# A nanobody against a gamma carbonic anhydrase family protein

The target was a gamma carbonic anhydrase family protein from Planctomycetota.

Target sequence: MLFLAHTAVVTGNVTIATGVNIWYGCVVRGDVAPVYLGTNVNLQDGVIVHCDYGFPQVIEPGVVVGHAAVLHGVRVGADTLVGIGAKLLTGTDVGPECVIAAGAVLPPGLVVPPRSVVMGVPGRVVRAATAEEVARTRTLSARYQEMARRYAAGEFPPLTLPGGSR

Starting nanobody: QVQLQESGGGLVQPGGSLRLSCAASGFTYRIKGMYWVRQAPEKGLEWVSTIILRTGGKYYKDSVKGRFTVSRDNAKNTLYLQMNSLKPEDAAQYYCATYVFEGWDASDYRGQGTQVTVSS

In silico complex, binder last:
């Protein structure tokens, strides 16, 4: 099931796989190069996805992208967690099963090996991700799948102000 | 520091083929991917195709899939674009390009281009 919040903007050449859920205020633009969103990719509120001329961005299956993060690189590998407010700059290539800490800023062209933890500004690999951290990403992905279903079922209706104008 | 030189353009009839080449020189080890863009008169730059060197991934604009093939000869540091079944809308100046990353900077490099003309 595809979930697209009504305030999200997805435009241009964007390929979207099954189970993708895109939350409020997201912007995904496939204009200067295509954007690919893999199975079950989660883009939380306010996430921005764009890329540079010539560098399609591939967000692989199971990736969880925290609120207000910016994805402006070439790849985020499968089952990686991108922390709230992280910024993945031009040309960044993040391997699978990584954890990008909240607020990290990955400098242009950084290549992150699989199962790495990246922290700081400038972002750098500080250690290997643990099996527990990788499992937590999968748990969070499943929780957002369920939350998307509940939103689609109407469990969280928007505020409706009483009365009409006169 | 990275220098790119395109060649192989020319005049071709609709349905014809051309092979573009892009020779890279300078600090080529800094190149992570190479791509083709094109520009028709009075139009903006349009992305055509990319090859990512680390993974070998190849990507194409939808309108050229099945007709264009990007490839690279690592021994010669040369990028190719094989263009088959050319259409009038493919007529453009074709540029080979890349990004080079250094610290917080990303510098793009683009050749002078090679002209593809599809007669009607």
């Amino acid at each position: 099931m595809l979930f697209l919040a009504h305030t999200a903007v997805v435009t241009g050449n964007v390929t979207i796989a099954t189970g993708v859920n895109i939350w409020y205020g997201c912007v995904v633009r496939g204009d200067v190069a295509p954007v690919y969103l893999g199975t079950n990719v989660n883009l939380q509120d306010g996430v921005i996805v764009h890329c540079d001329y010539g560098f399609p961005q591939v967000i692989e299956p199971g990736v969880v992208v925290g609120h207000a993060a910016v994805l402006h690189g070439v790849r985020v590998g499968a089952d990686t967690l991108v922390g709230i407010g992280a910024k993945l700059l031009t040309g960044t290539d993040v391997g699978p099963e990584c954890v990008i800490a909240a607020g990290a800023v990955l400098p242009p062209g950084l290549v992150v090996p699989p199962r790495s933890v990246v922290m700081g500004v400038p972002g750098r690999v500080v250690r290997a991700a643990t099996a527990e951290e990788v499992a937590r990403t999968r748990t969070l992905s499943a929780r957002y799948q369920e939350m998307a279903r509940r939103y689609a079922a109407g469990e969280f209706p928007p505020l409706t102000l009483p009365g009409g104008s006169r | 520091q990275v220098q790119l030189q395109e060649s192989g353009g020319g005049l071709v009839q609709p349905g014809g083929s051309l092979r573009l080449s892009c020779a890279a020189s300078g600090f080529t080890y800094r190149i992570k991917g190479m791509y083709w863009v094109r520009q028709a008169p009075e139009k903006g730059l349009e992305w055509v195709s990319t090859i990512i060197l680390r993974t070998g991934g190849k990507y194409y604009k939808d309108s050229v899939k099945g007709r264009f093939t990007v490839s690279r000869d690592n021994a010669k540091n040369t990028l190719y674009l094989q263009m088959n079944s050319l259409k009038p809308e493919d007529a453009a100046q074709y540029y080979c390009a890349t990004y080079v990353f250094e610290g917080w900077d990303a510098s793009d490099y683009r050749g002078q281009g090679t002209q593809v003309t599809v007669s009607s």

Every structure and effect on binding described here was computed rather than measured. Numbering is sequential along each chain.

The starting binder gathered Y35, V37, L45, W47, T50, Y59 and Y99 around the target's D52–P56 loop. In CDR3, F101 lay against target F55, T90, G91, P108 and G109, while W104 covered the target's hydrophobic L89, V105, P107 and P122. Binder R54 formed a salt bridge with target D93. Each design was built on, and compared with, the best so far, called the template.

## G to P at position 33, T to S at 50, F to R at 101

These swaps probably brought a large loss in predicted affinity. No reliable pose emerged. Arginine replaced a well-packed CDR3 ring, serine removed a methyl group near target F55 and P56, and proline constrained CDR1. Any of these could have mattered.

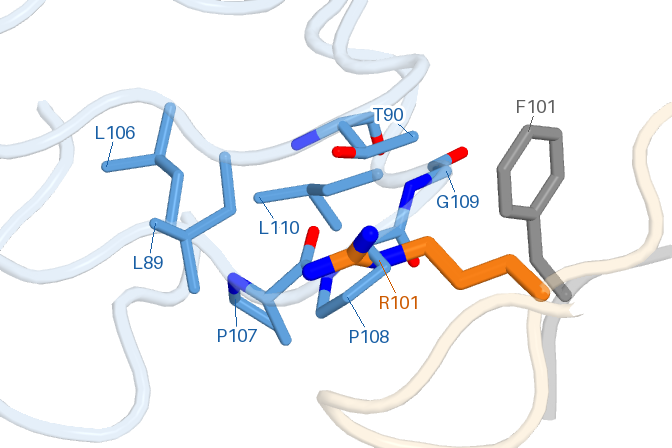
F to R at 101, overlaid on the template's pose near target T90 and P108, with the old side chain gray, the new orange and target residues blue. Dashes in these pictures mark polar contacts in a single prediction; only those that persist from model to model count as bonds in the text.

## G to W at position 33, Y to F at 59, F to M at 101

This variant's computed affinity fell sharply, and its placement was uncertain. Binder G33 had only grazed target F55, but tryptophan may not have fitted there. Methionine also lacked the flat face that binder F101 had offered the target's loops.

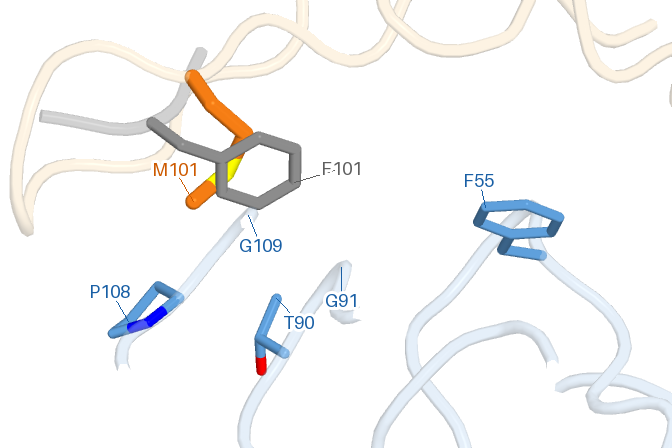
F to M at 101, near target F55, T90 and P108.

## G to A at position 57, Y to K at 99

With these swaps, the binder was predicted to outbind the template, and replaced it. In CDR3, K99 kept tyrosine's contacts with target D52 and F55, reached T90 and formed a salt bridge with D52, plausibly suiting this acidic spot. CDR2 position 57 made no lasting contact either way, though neither swap was tested alone.

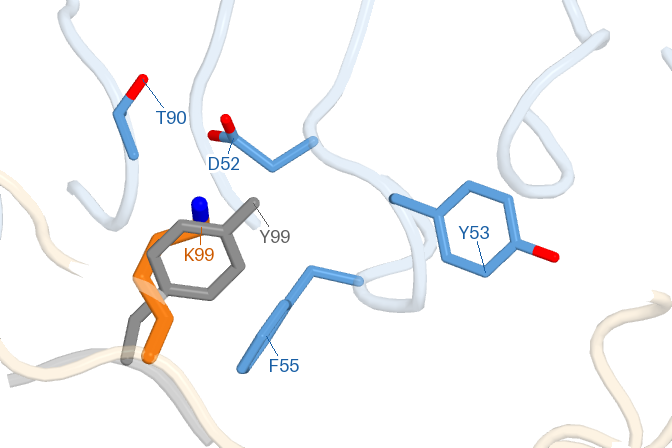
Y to K at 99, near target D52, F55 and T90.

## T to M at position 50, F to K at 101, W to K at 104

The modelled affinity conferred by these swaps trailed far behind the template's, with no dependable pose. Charged lysines probably made poor substitutes for two CDR3 rings on a largely nonpolar surface. Methionine also lacked the hydroxyl with which binder T50 had bonded to the backbone of target G54.

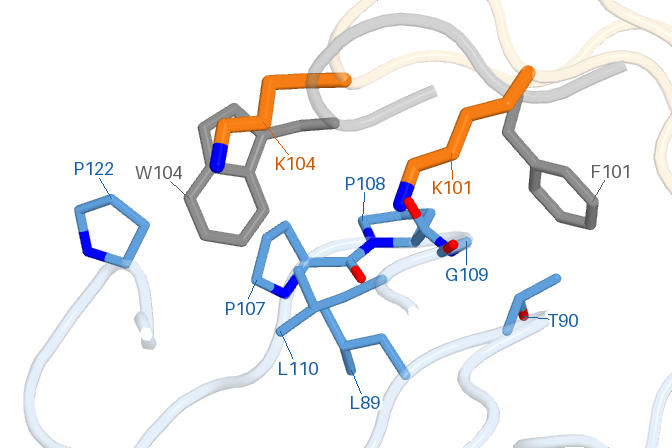
W to K at 104 and F to K at 101, overlaid on the template's pose near target L89 and P108.

## T to L at position 50, Y to F at 59, D to N at 105

The prediction was that these swaps greatly weakened binding. The binder could not be placed reliably. In CDR2, leucine could not reproduce threonine's hydrogen bond to target G54, one possible cause. Phenylalanine preserved the ring at 59, and binder D105 had made no stable contact.

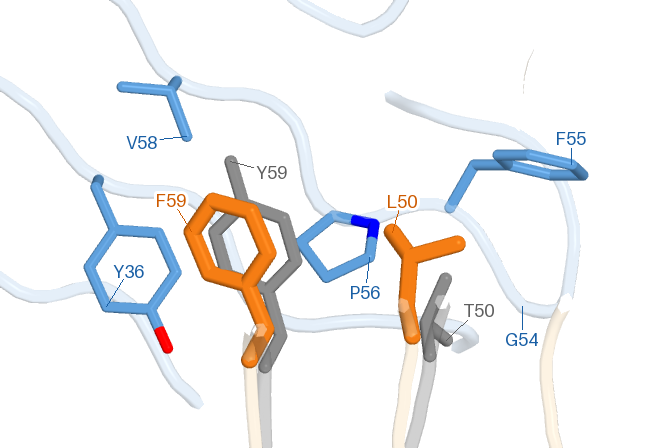
Y to F at 59 and T to L at 50, near target Y36, G54 and P56.

## I to M at position 52, V to D at 100, F to Y at 101

The computed effect on binding was an improvement, and all three swaps were carried forward. In CDR2, the longer M52 kept target F55 and reached V74, perhaps filling that hydrophobic patch better. Binder Y101 retained phenylalanine's contacts, and position 100 stayed off the interface. Elsewhere, binder K32 gained a hydrogen bond to the backbone of target G109.

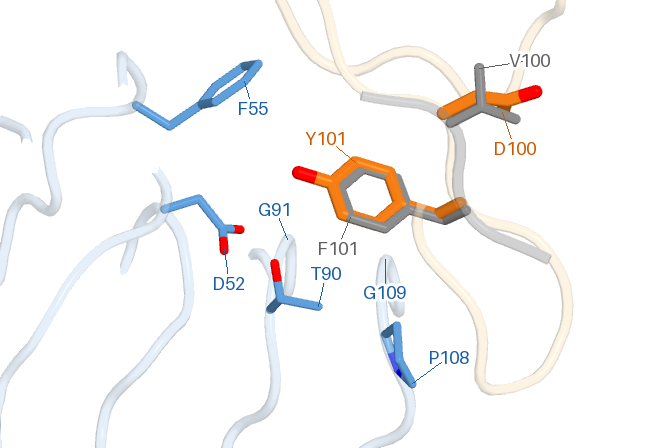
F to Y at 101 and V to D at 100, with target D52, T90 and P108.

## K to L at position 32, K to E at 99, Y to H at 101

The modelling pointed to a large loss in affinity. Binder E99 set a negative charge beside target D52, probably repelling it, and the smaller H101 held only target T90. In CDR1, L32 traded the hydrogen bond to target G109 for contact with F55 and G91.

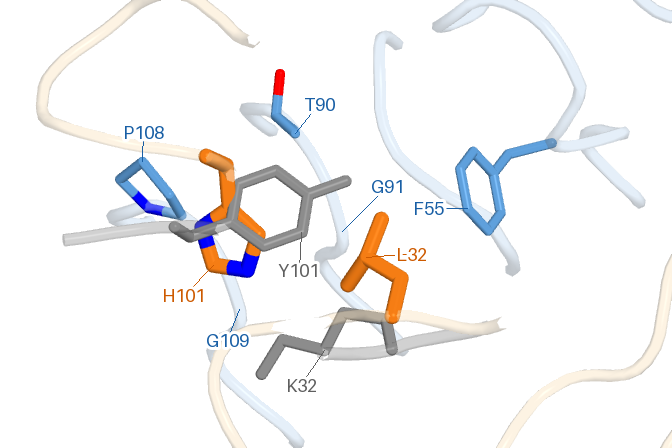
Y to H at 101 and K to L at 32, near target F55 and T90, with the old binder overlaid on the new pose.

## R to S at position 30, K to Q at 99, Y to F at 101

This design's predicted affinity decreased steeply. Binder Q99 hydrogen-bonded to target D52 but offered no complementary charge. Binder F101 shifted from target P108 and G109 toward D52 and F55, and binder K32 lost its bond to G109, suggesting a looser hold on that loop.

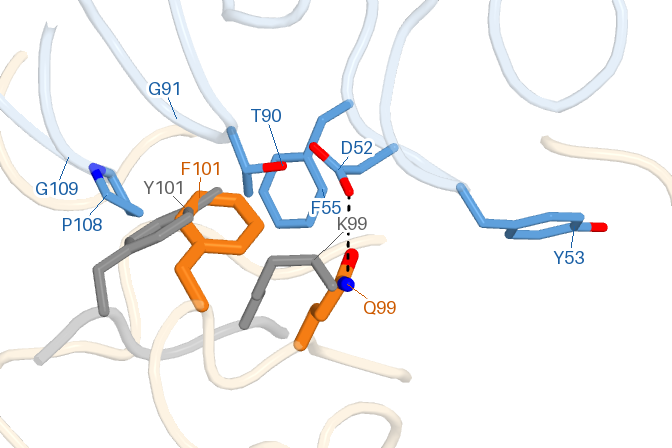
Y to F at 101 and K to Q at 99, near target D52, F55 and P108.

## G to E at position 33, K to F at 99

With this pair in place, the binder was expected to fall far short of the template. No trustworthy pose was found. Removing a positive charge beside target D52 while adding an acid in CDR1 may have spoiled the electrostatic match.

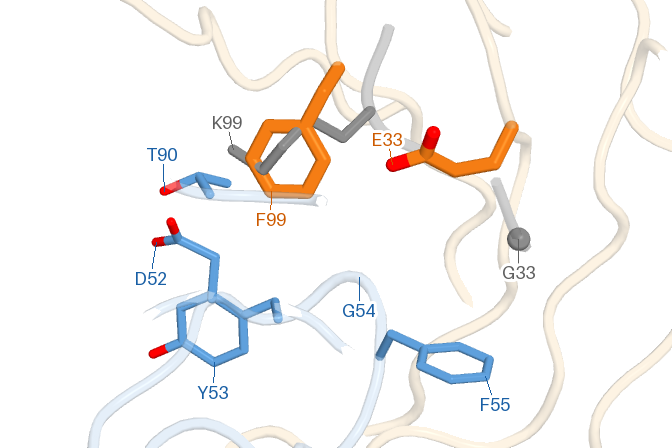
K to F at 99 and G to E at 33, near target D52 and F55.

## G to K at position 33, G to M at 103

The computed affinity lay far below the template's, and the pose was unresolved. These glycines had only brushed target F55 and P108, respectively, so lost contacts explained little. The binder's loops may have needed their small size or flexibility.

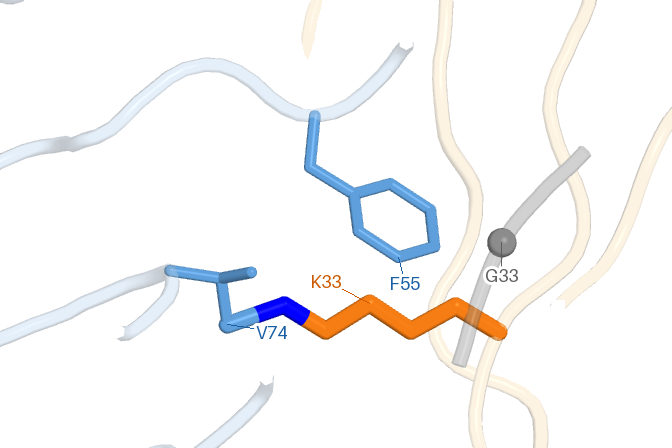
G to K at 33, near target F55 and V74.

## K to P at position 32, D to G at 105, A to V at 106

These swaps were predicted to strengthen binding, and the design became the template. In CDR1, P32 gave up lysine's bond to target G109 and settled against F55 and V74, plausible partners for its nonpolar ring. Binder R30 now engaged target P108 and G109, and binder Y101 hydrogen-bonded to target D52. The two swapped CDR3 positions had little contact before or after, though they may have acted indirectly.

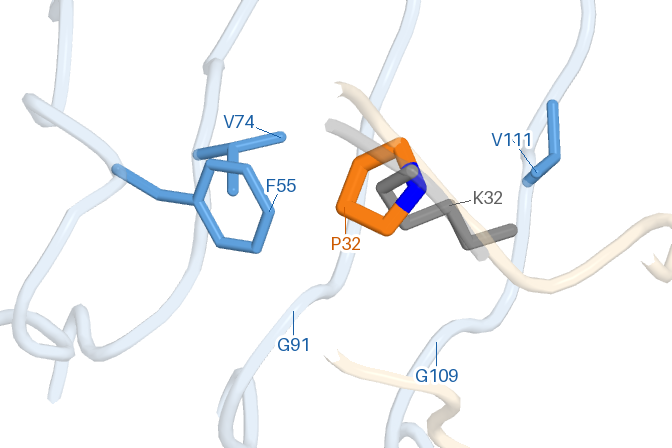
K to P at 32, near target F55, V74 and G109.

## P to A at position 32, Y to F at 35, Y to V at 59

The modelled effect on binding was a large reduction. The binder's smaller A32 and V59 lost target F55 and V58, respectively, while F35 kept tyrosine's partners. Binder Y101 also lost its bond to target D52. Thinner packing may have outweighed the return of binder K99's salt bridge.

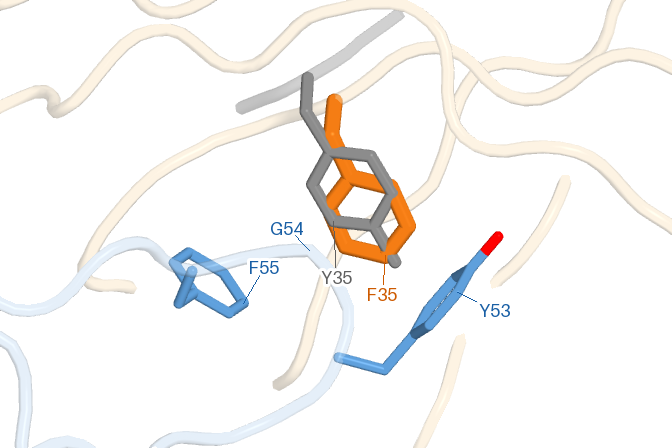
Y to F at 35, near target Y53, G54 and F55.

## Y to S at position 29, R to G at 30, G to N at 105

These swaps probably lowered the predicted affinity. In CDR1, G30 lost arginine's hydrogen bond to the backbone of target P108 and its contact with G109, perhaps loosening that edge. The other two positions lost only glancing contacts.

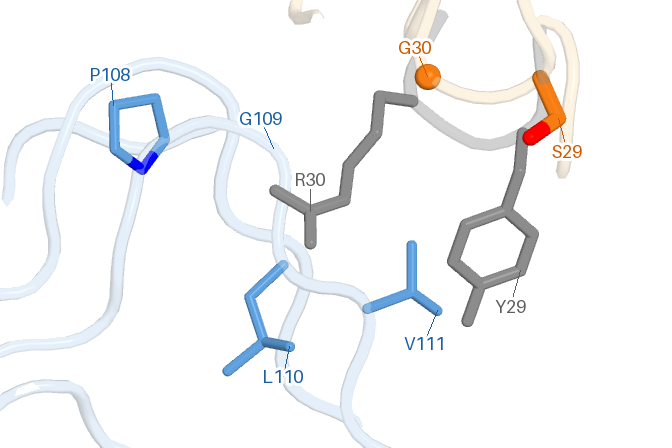
R to G at 30 and Y to S at 29, near target P108, G109 and V111.

## P to K at position 32, Y to F at 101

The computed affinity of this double reversion dropped greatly. Binder K32 left target F55 and V74 for G109, which binder R30 no longer touched. Lacking a hydroxyl, binder F101 lost the bond to target D52, and it also left F55 and P108.

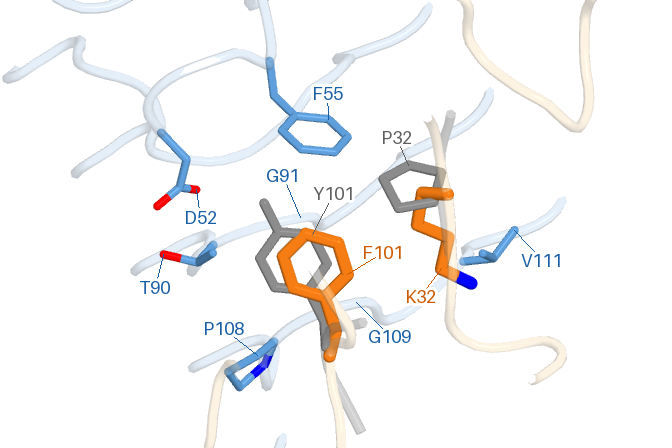
Y to F at 101 and P to K at 32, near target D52, F55 and G109.

## R to N at position 30, Y to F at 59, Y to F at 101

With these swaps, the binder was predicted to roughly match the template, which was retained. Binder N30 bonded to the backbone of target G109 instead of P108, and binder F59 kept tyrosine's contacts. Binder F101 again lost target D52 and F55 but held P108, suggesting that the hydroxyl was dispensable here.

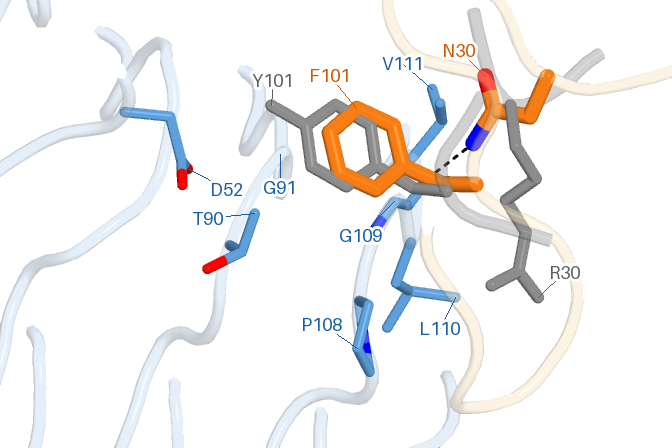
Y to F at 101 and R to N at 30, near target D52, P108 and G109.

## Y to L at position 29, Y to E at 35

The predicted affinity conferred by these CDR1 swaps trailed the template's by a wide margin. Binder E35 kept target G54 but lost Y53 and F55, whose rings probably suited an aromatic neighbour better than a carboxylate. Position 29 still only skimmed target V111.

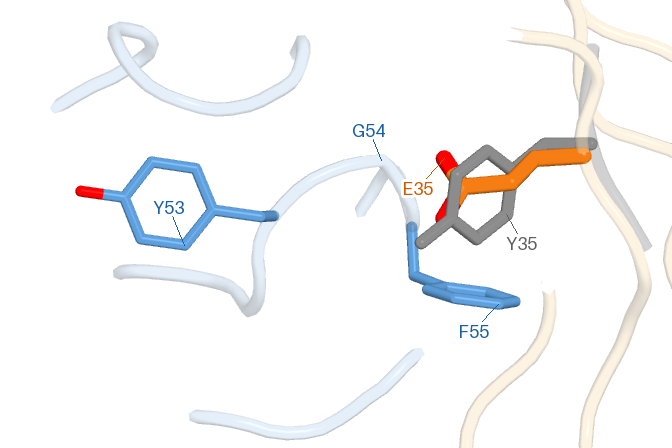
Y to E at 35, near target Y53, G54 and F55.

## The final design and what the target favored

The best design carried P32, M52, A57, K99, D100, Y101, G105 and V106, and was predicted to bind far better than the start, with a confidently modelled interface.

Final sequence: QVQLQESGGGLVQPGGSLRLSCAASGFTYRIPGMYWVRQAPEKGLEWVSTIMLRTGAKYYKDSVKGRFTVSRDNAKNTLYLQMNSLKPEDAAQYYCATKDYEGWGVSDYRGQGTQVTVSS

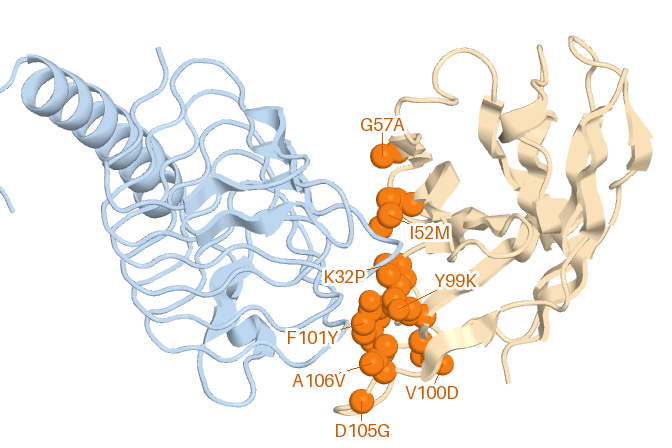
The final complex, with the target pale blue, the binder pale orange and side chains that differ from the start as orange spheres.

Because swaps came in groups, individual preferences remained inferences. The predictions favored enclosing the target's D52–P56 loop with aromatic binder residues at 35, 47 and 59, a hydrogen-bonding threonine at 50 and a positive lysine at 99. Nonpolar P32 and M52 suited target F55 and V74. The target's surface around T90 and P108 favored tyrosine, or in some settings phenylalanine, at binder position 101, tryptophan at 104 and a hydrogen-bond donor at 30. Binder R54, never varied, paired with target D93.

Features to avoid, all seen in designs predicted to bind much worse, were replacement of binder G33, acids at 35 or 99, bulkier nonpolar side chains at 50, a small one at 59, and positive charges at 101 or 104.